The surface that this nanobody covers is mostly β-sheet and adjoining loops, with exposed hydrophobic side chains lying among acidic and basic ones. It belongs to a bacterial RelE/ParE family toxin from a type II toxin-antitoxin system. All structures and binding outcomes described here are computed, and none has been measured.

Target sequence: MKSCTVRQWSCRVYRLEVSPAVIKESGDPKGYPAKVYRQITLKIFELSLDPRPPDIKPIATGYRVDVGEYRIFYEIDDRQVILILLVGKRGDDEIYRRLKRWLG

Starting nanobody: EVQLLESGGGEVQPGGSLRLSCAASGFTIGRSDVHWYRQAPGKQREWVSTIFPEGEIVYAESVKGRFTISRDNAKNTLYLQMSSLRAEDTAVYYCARRNTVRAFAYVWGQGTLVTVKP

In silico complex, binder last:
Amino acid sequence: MKSCTVRQWSCRVYRLEVSPAVIKESGDPKGYPAKVYRQITLKIFELSLDPRPPDIKPIATGYRVDVGEYRIFYEIDDRQVILILLVGKRGDDEIYRRLKRWLG
Amino acid sequence: EVQLLESGGGEVQPGGSLRLSCAASGFTIGRSDVHWYRQAPGKQREWVSTIFPEGEIVYAESVKGRFTISRDNAKNTLYLQMSSLRAEDTAVYYCARRNTVRAFAYVWGQGTLVTVKP
Repeated sequence: MKSCTVRQWSCRVYRLEVSPAVIKESGDPKGYPAKVYRQITLKIFELSLDPRPPDIKPIATGYRVDVGEYRIFYEIDDRQVILILLVGKRGDDEIYRRLKRWLG
Repeated sequence: EVQLLESGGGEVQPGGSLRLSCAASGFTIGRSDVHWYRQAPGKQREWVSTIFPEGEIVYAESVKGRFTISRDNAKNTLYLQMSSLRAEDTAVYYCARRNTVRAFAYVWGQGTLVTVKP
């Protein structure tokens, strides 16, 4: 189903599951600036409506998508669930090290 | 009741080849992200490869060019063709997919042992 009707909620909206690591980082007072949190949050909700936008890339067990200077790693479940696993700065070796650690 | 059953493991010489199979039931393998993982003795479980429903494929750097993931949707079976095997490829190999009930858990098979010995 490609269209969404607000009145009937007939569009396919994926349920969001956010990893504990991402939740913890979002609540960190020394974390990202407020504008960055808003951009990441909006992108995550956009994924729930369109889980495979044209700018994603497959990586490891899921997909990555960029939001400004940041990158979201997520998985899509066939039961219509988006699993938000990691968020990190683009070009930061730390996010790639975290991804390797998560995957073993 | 998603189930995964790996087979095809065994002993092989360095440089040899082996084909692993994973028979799936309780879901359609072509409509899910499905993965191979491996676990060497005393090590953490390590991701090996993924095939996505759209047909896209990714590999861990340590196996790229040597391993090939594939699937047969008619048989509901996932495969891992391994070639140019090395001692460090010795591990129990598992196929996996996300648990449909517990969001951040996987459903695992029993595993199949691959041993690369001189």

Residues are numbered sequentially along each chain, without an antibody numbering scheme. Each variant is made from the best design so far, the incumbent, and compared with it.

The first variant combines F52Y and R98K, and is expected to reduce affinity sharply. In the starting design, Phe52 of CDR2 rests against target Pro58, Thr61, Gly62 and Tyr63, while Arg98 of CDR3 forms a salt bridge with target Glu75 and touches target Leu83. Both mutations are chemically conservative, yet the variant cannot be placed reliably on the target. This pair alone does not show which is responsible.

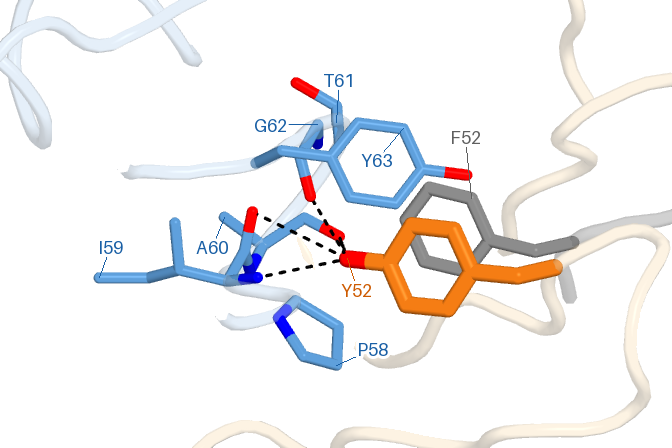
F52Y beside target Pro58, Thr61, Gly62 and Tyr63, with the old side chain in gray, the new one in orange and target residues in blue. Only one of the repeated predictions is pictured each time, with dashes for its possible hydrogen bonds; a bond that most other predictions lack is treated as absent in the text.

R97M with R102Y, both in CDR3, is also expected to reduce affinity greatly. Binder Arg97 pairs with target Asp77 and Asp78, whereas binder Arg102 has no lasting partner. Methionine cannot form those salt bridges, but with two mutations and no dependable pose, the cause remains open.

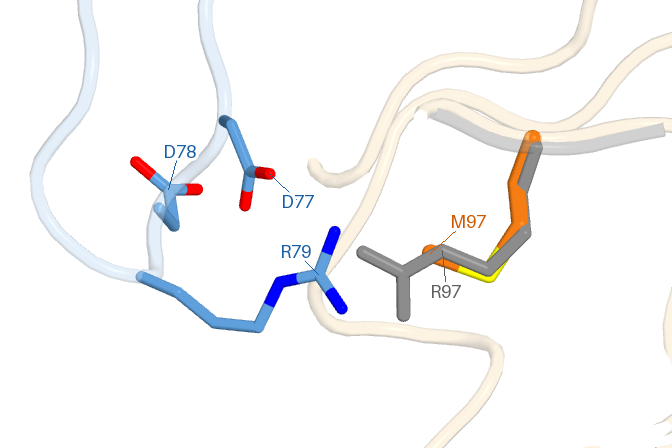
R97M beside target Asp77, Asp78 and Arg79.

With F52N, predicted affinity stays about the same. The phenylalanine's broad contact narrows to target Tyr63, which the asparagine both touches and hydrogen-bonds. Binder Glu54 loses its own hydrogen bond to that tyrosine, and binder Val58 leaves target Ala60. The new polar bond may offset the lost packing, so an aromatic ring appears dispensable here.

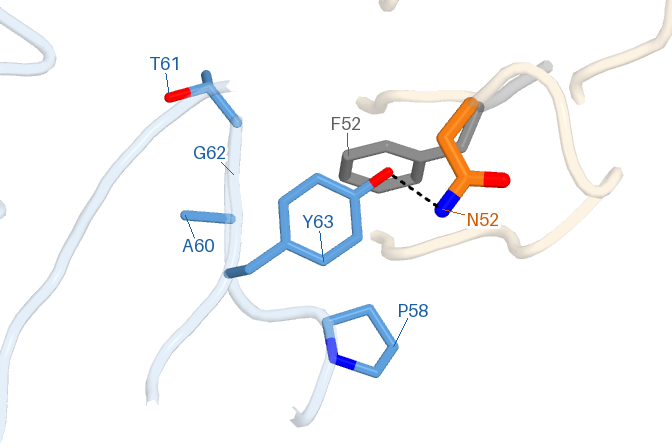
F52N with target Pro58, Thr61 and Tyr63.

E56L in CDR2 is expected to leave affinity essentially unchanged. Leucine lies against target Pro58 just as the glutamate does, which suggests that this contact needs no charge. Elsewhere, binder Glu54 gains packing against target Tyr63, and binder Ala103 loses contact with target Glu17.

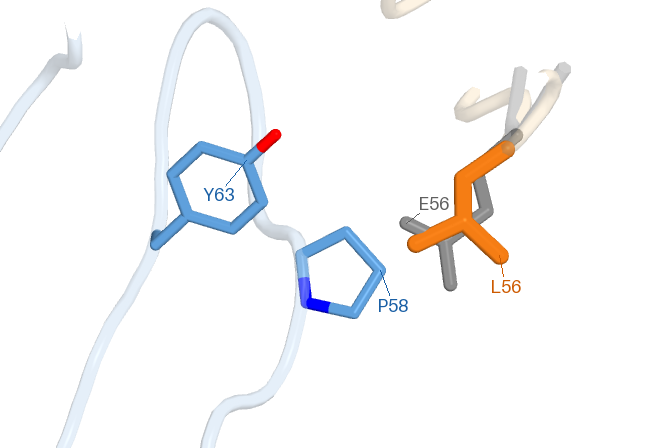
E56L with target Pro58 and Tyr63.

Y106V in CDR3 is expected to reduce affinity. Binder Tyr106 only grazes target Thr61 and Glu75, yet the valine variant has no reliable binding pose. Such light contacts do not explain the loss. One possibility is that a short, β-branched side chain supports the loop's conformation less well.

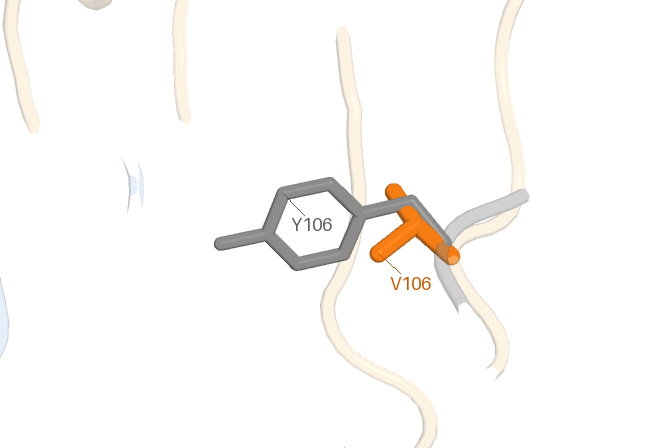
Y106V, with the old binder superimposed on the new pose and no target residue near enough to draw.

The charge reversal R97D makes little difference to expected affinity. Arginine's salt bridges to target Asp77 and Asp78 give way to one between the new aspartate and target Arg79. Binder Arg98 gains contact with target Asp77 and a backbone hydrogen bond to target Arg79, while binder Thr100 loses its bond to that arginine and binder Val58 leaves target Ala60. This target loop carries both charges, which probably lets it accept either sign.

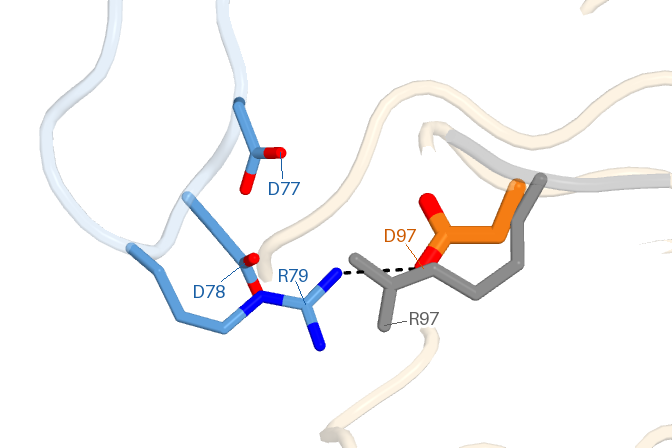
R97D facing target Asp77, Asp78 and Arg79.

R102S is likewise predicted to be neutral for affinity. Neither arginine nor serine holds a persistent contact with the target, consistent with a side chain that contributes little to the interface. The backbone hydrogen bond from binder Thr100 to target Arg79 disappears at no evident cost.

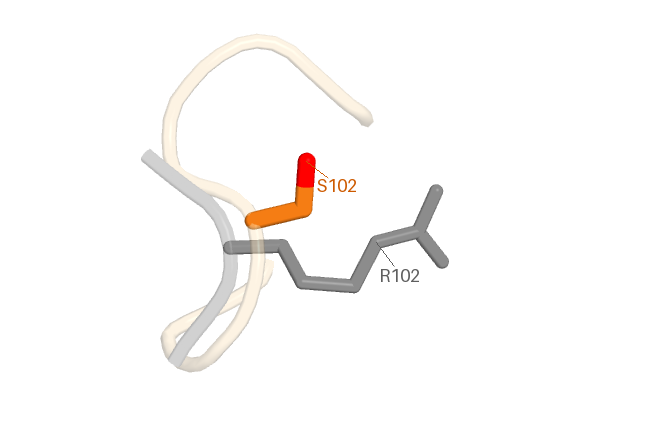
R102S, with no target residue within drawing range.

Combining S32G in CDR1 with E54D in CDR2 leaves expected affinity about level. Binder Ser32 hydrogen-bonds to target Asp78, which glycine only brushes. Binder Glu54 packs and forms a salt bridge with target Arg52 and hydrogen-bonds to target Tyr63, while the shorter aspartate engages neither. These polar contacts may be worth little once the cost of displacing water is paid.

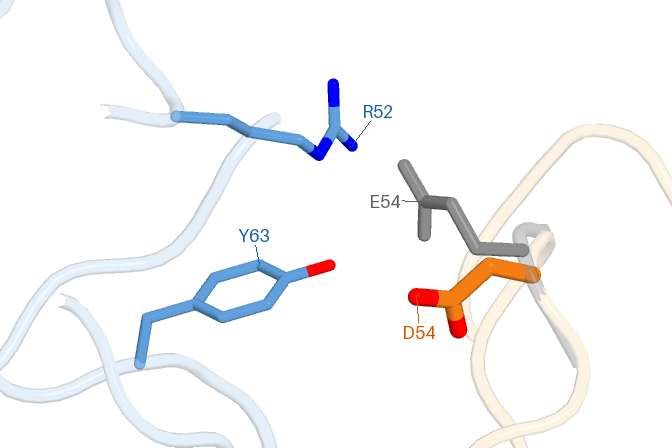
E54D with target Arg52 and Tyr63.

S32T together with N99L in CDR3 is expected to reduce affinity. The incumbent has hydrogen bonds from Ser32 to target Asp78 and from the backbone of Asn99 to target Arg79, but the variant's placement is too uncertain to assign contacts. Leucine retains the same backbone groups, so any effect on the latter bond would presumably come through loop shape. Neither mutation can be singled out.

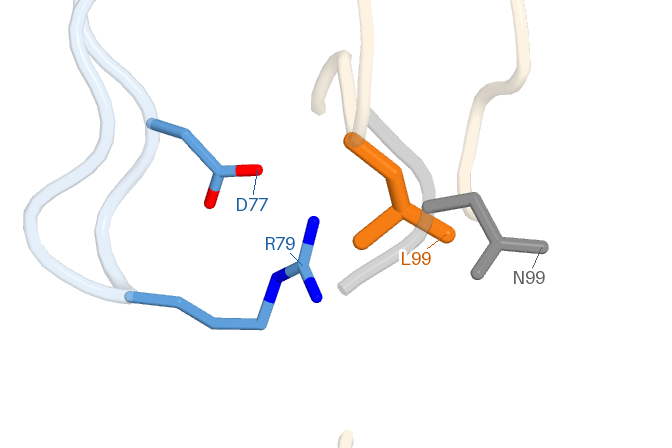
N99L near target Asp77 and Arg79.

For S32Y, no appreciable change in affinity is predicted. Tyrosine leans on target Asp78 in place of serine's hydrogen bond. Binder Arg97 loses its salt bridges to target Asp77 and Asp78, and binder Thr100 its backbone bond to target Arg79. Either the new packing compensates, or those interactions contribute little.

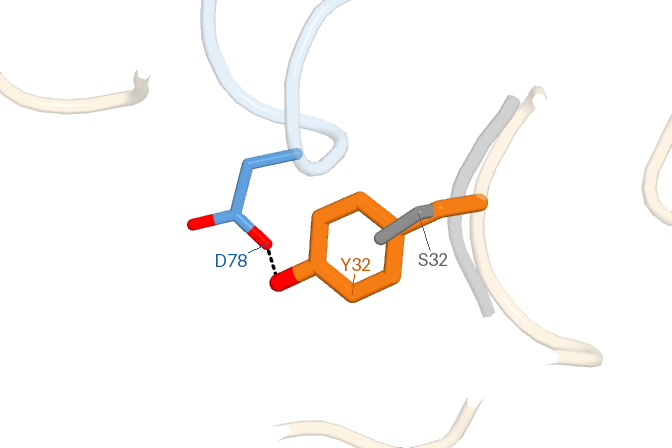
S32Y next to target Asp78.

The pair F52A and T100Y is expected to reduce affinity. Alanine removes the ring that covers target Pro58, Thr61, Gly62 and Tyr63. Tyrosine adds bulk in CDR3, where Thr100 touches target Arg79 and bonds to it through the backbone. A gap at one site or crowding at the other is plausible, but no trustworthy pose emerges to distinguish them.

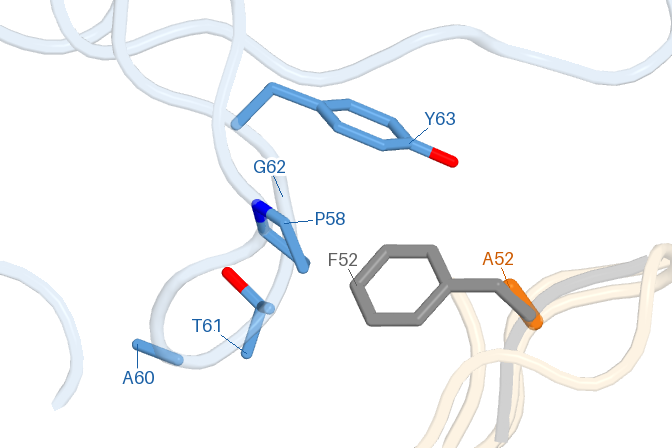
F52A with target Pro58, Thr61, Gly62 and Tyr63.

S32A with E54S is expected to enhance affinity, and this variant replaces the starting design as the incumbent. Binder Ala32 only skims target Asp78, and binder Ser54 gives up the glutamate's contacts with target Arg52 and Tyr63. Binder Val58 also leaves target Ala60, and binder Thr100 loses its backbone bond to target Arg79. Contacts are only lost, so they do not explain the gain, and the credit belongs to the pair.

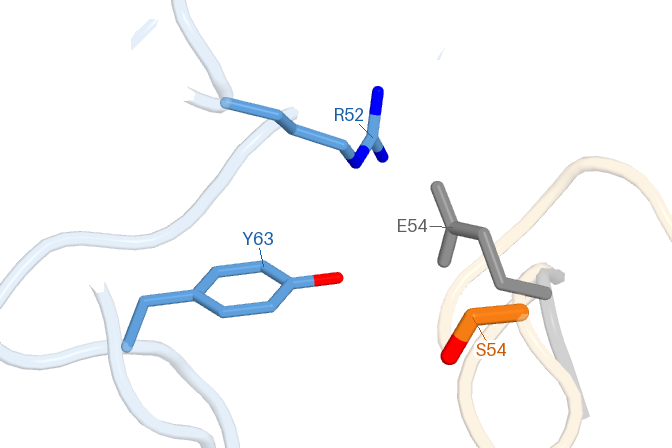
E54S with target Arg52 and Tyr63.

Adding A103S and Y106R in CDR3 is expected to leave affinity much as it is. Binder Ala103, which touches target Leu83 in this incumbent, becomes a serine hydrogen-bonded to target Glu17. Binder Arg106 turns tyrosine's glancing contacts into a hydrogen bond with target Thr61 and a salt bridge with target Glu75. Binder Arg98 also pairs with target Asp77, and binder Thr100 regains its backbone bond. Desolvation may cancel these additions, and neither mutation is kept.

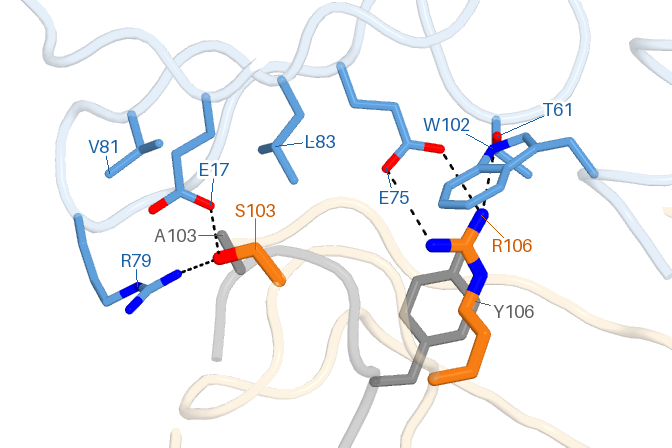
Y106R and A103S among target Glu17, Thr61, Glu75 and Leu83.

F52I combined with F104N is expected to reduce affinity. Binder Ile52 keeps target Pro58 and Tyr63 but loses target Thr61 and Gly62. In CDR3, Phe104 covers target Glu17, Val18, Ser19, Leu83 and Leu85, whereas asparagine makes no stable contact. Binder Asp33 picks up target Arg52 and Tyr63. Since position 52 tolerates asparagine in the starting design, uncovering the largely hydrophobic patch beneath binder Phe104 is the likelier cause.

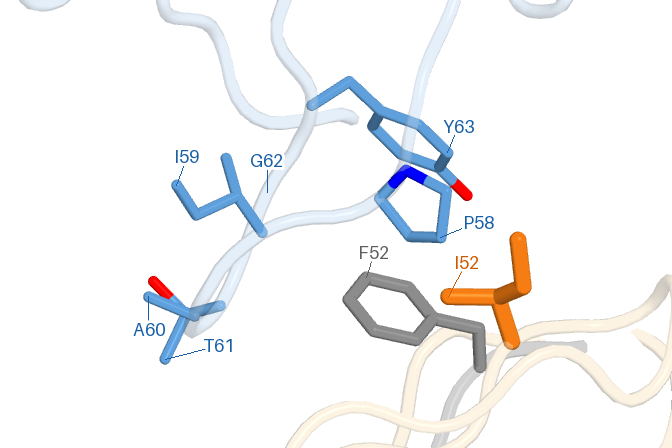
F52I with target Pro58, Thr61, Gly62 and Tyr63.

Reduced affinity is also expected from F104M with Y106P. Methionine fails to hold the phenylalanine's patch, and proline loses tyrosine's light touch on target Thr61 and Glu75. The binder shifts, its Arg98 parts from target Glu75, and its Asp33 again engages target Arg52 and Tyr63. Loss of the flat ring at position 104, proline's constraint on the backbone, or both could be responsible.

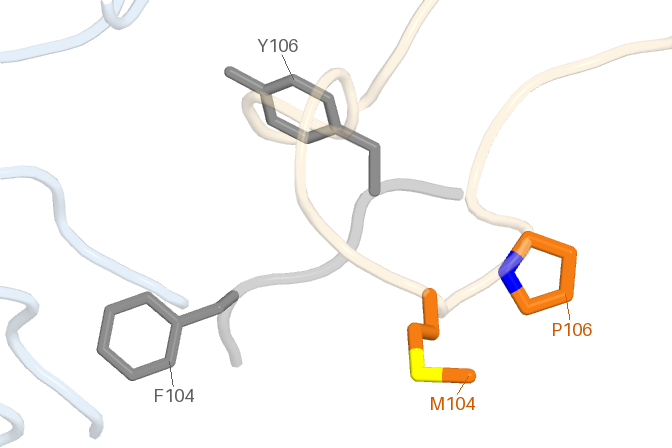
F104M and Y106P, with the old binder superimposed on the new pose and no target residue near enough to draw.

A103L is expected to enhance affinity and joins S32A and E54S in the incumbent. Where alanine touches target Leu83, leucine lies against target Glu17, perhaps covering more of the sheet beside binder Phe104. Binder Val58 regains target Ala60 and binder Tyr106 hydrogen-bonds to target Thr61, while binder Glu56 leaves target Pro58. Binder Asp33 now sits close to the like charge of target Glu75.

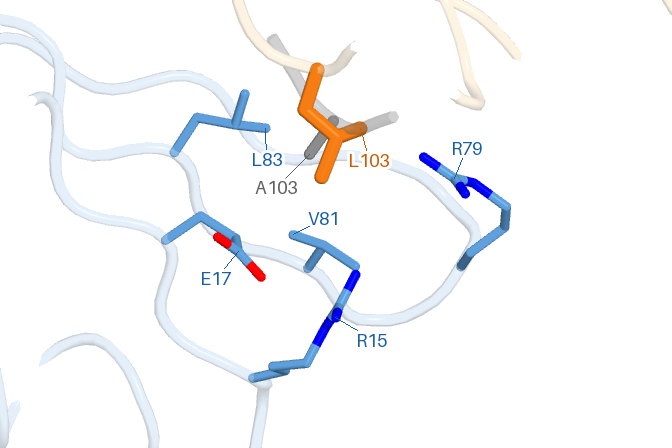
A103L among target Arg15, Glu17, Val81 and Leu83.

D33N in CDR1 is expected to enhance affinity further and is carried forward too. The neutral amide removes the like-charge pairing with target Glu75 and hydrogen-bonds to the backbone of target Ile76. Relieving repulsion while adding a bond, at nearly the same size, plausibly explains the gain. Meanwhile binder Glu56 bonds to target Tyr63, binder Tyr106 loses its bond to target Thr61, and binder Arg97 comes near the similarly charged target Arg79.

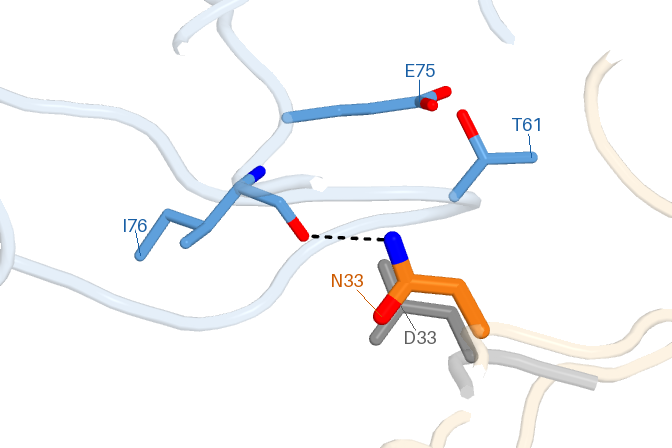
D33N with target Thr61, Glu75 and Ile76.

On its own, R98K is expected to reduce affinity sharply. Lysine keeps the salt bridge to target Glu75 and even adds contact with target Leu83, so the contacts do not account for the loss. Arginine's flat guanidinium group may provide a hydrogen-bonding geometry that lysine cannot. This mutation could also explain the first variant's result, although the background differs.

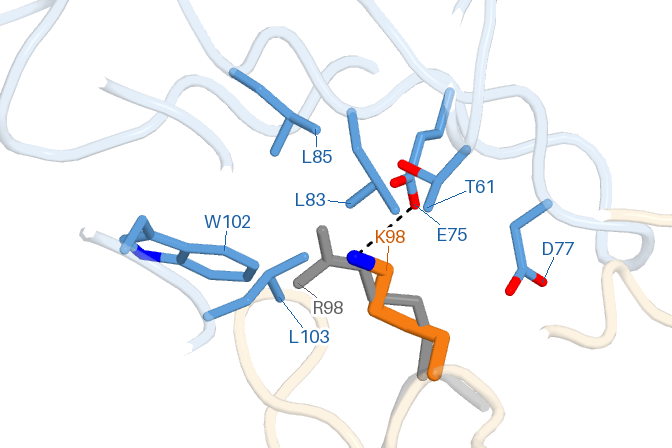
R98K among target Glu75, Asp77, Leu83 and Leu85.

The best design overall carries S32A, D33N, E54S and A103L. Together they are expected to enhance affinity greatly over the start, and the interface is modelled with moderate confidence.

Final nanobody: EVQLLESGGGEVQPGGSLRLSCAASGFTIGRANVHWYRQAPGKQREWVSTIFPSGEIVYAESVKGRFTISRDNAKNTLYLQMSSLRAEDTAVYYCARRNTVRLFAYVWGQGTLVTVKP

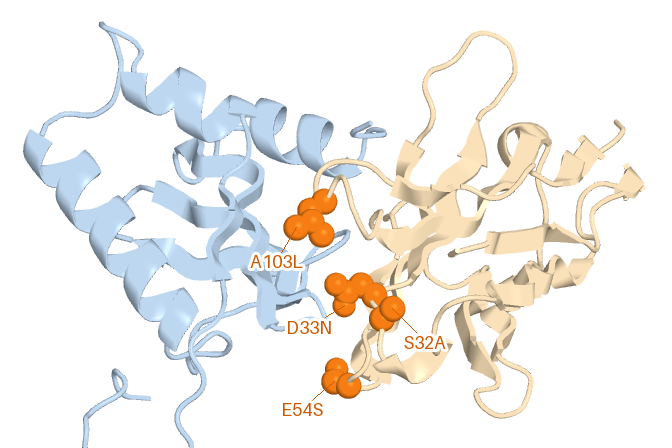
The whole final complex, with the target in pale blue, the binder in pale orange and side chains that differ from the start as orange spheres.

The predictions favor a binder whose CDR3 offers arginine specifically at position 98, facing target Glu75, and leucine at 103, against target Glu17. They also favor keeping binder Phe104 on the patch around target Val18, Leu83 and Leu85, although its replacements appear only in pairs. At binder position 33, a neutral amide that reaches the backbone of target Ile76 is preferred to an acid. Across target Pro58 to Tyr63, the binder's His35, Trp47, Thr50, Phe52, Glu56 and Val58 supply the contacts. Of these, position 52 accepts asparagine and 56 accepts leucine without predicted gain, and the others are untested.

Small side chains at binder positions 32 and 54 are favored as the alanine and serine pair, while 97 tolerates either charge and 102 tolerates serine. The clearest changes to avoid are lysine at 98 and valine at 106, each of which lowers predicted affinity unaided. Extra salt bridges and hydrogen bonds are, by themselves, a poor guide to predicted affinity on this surface.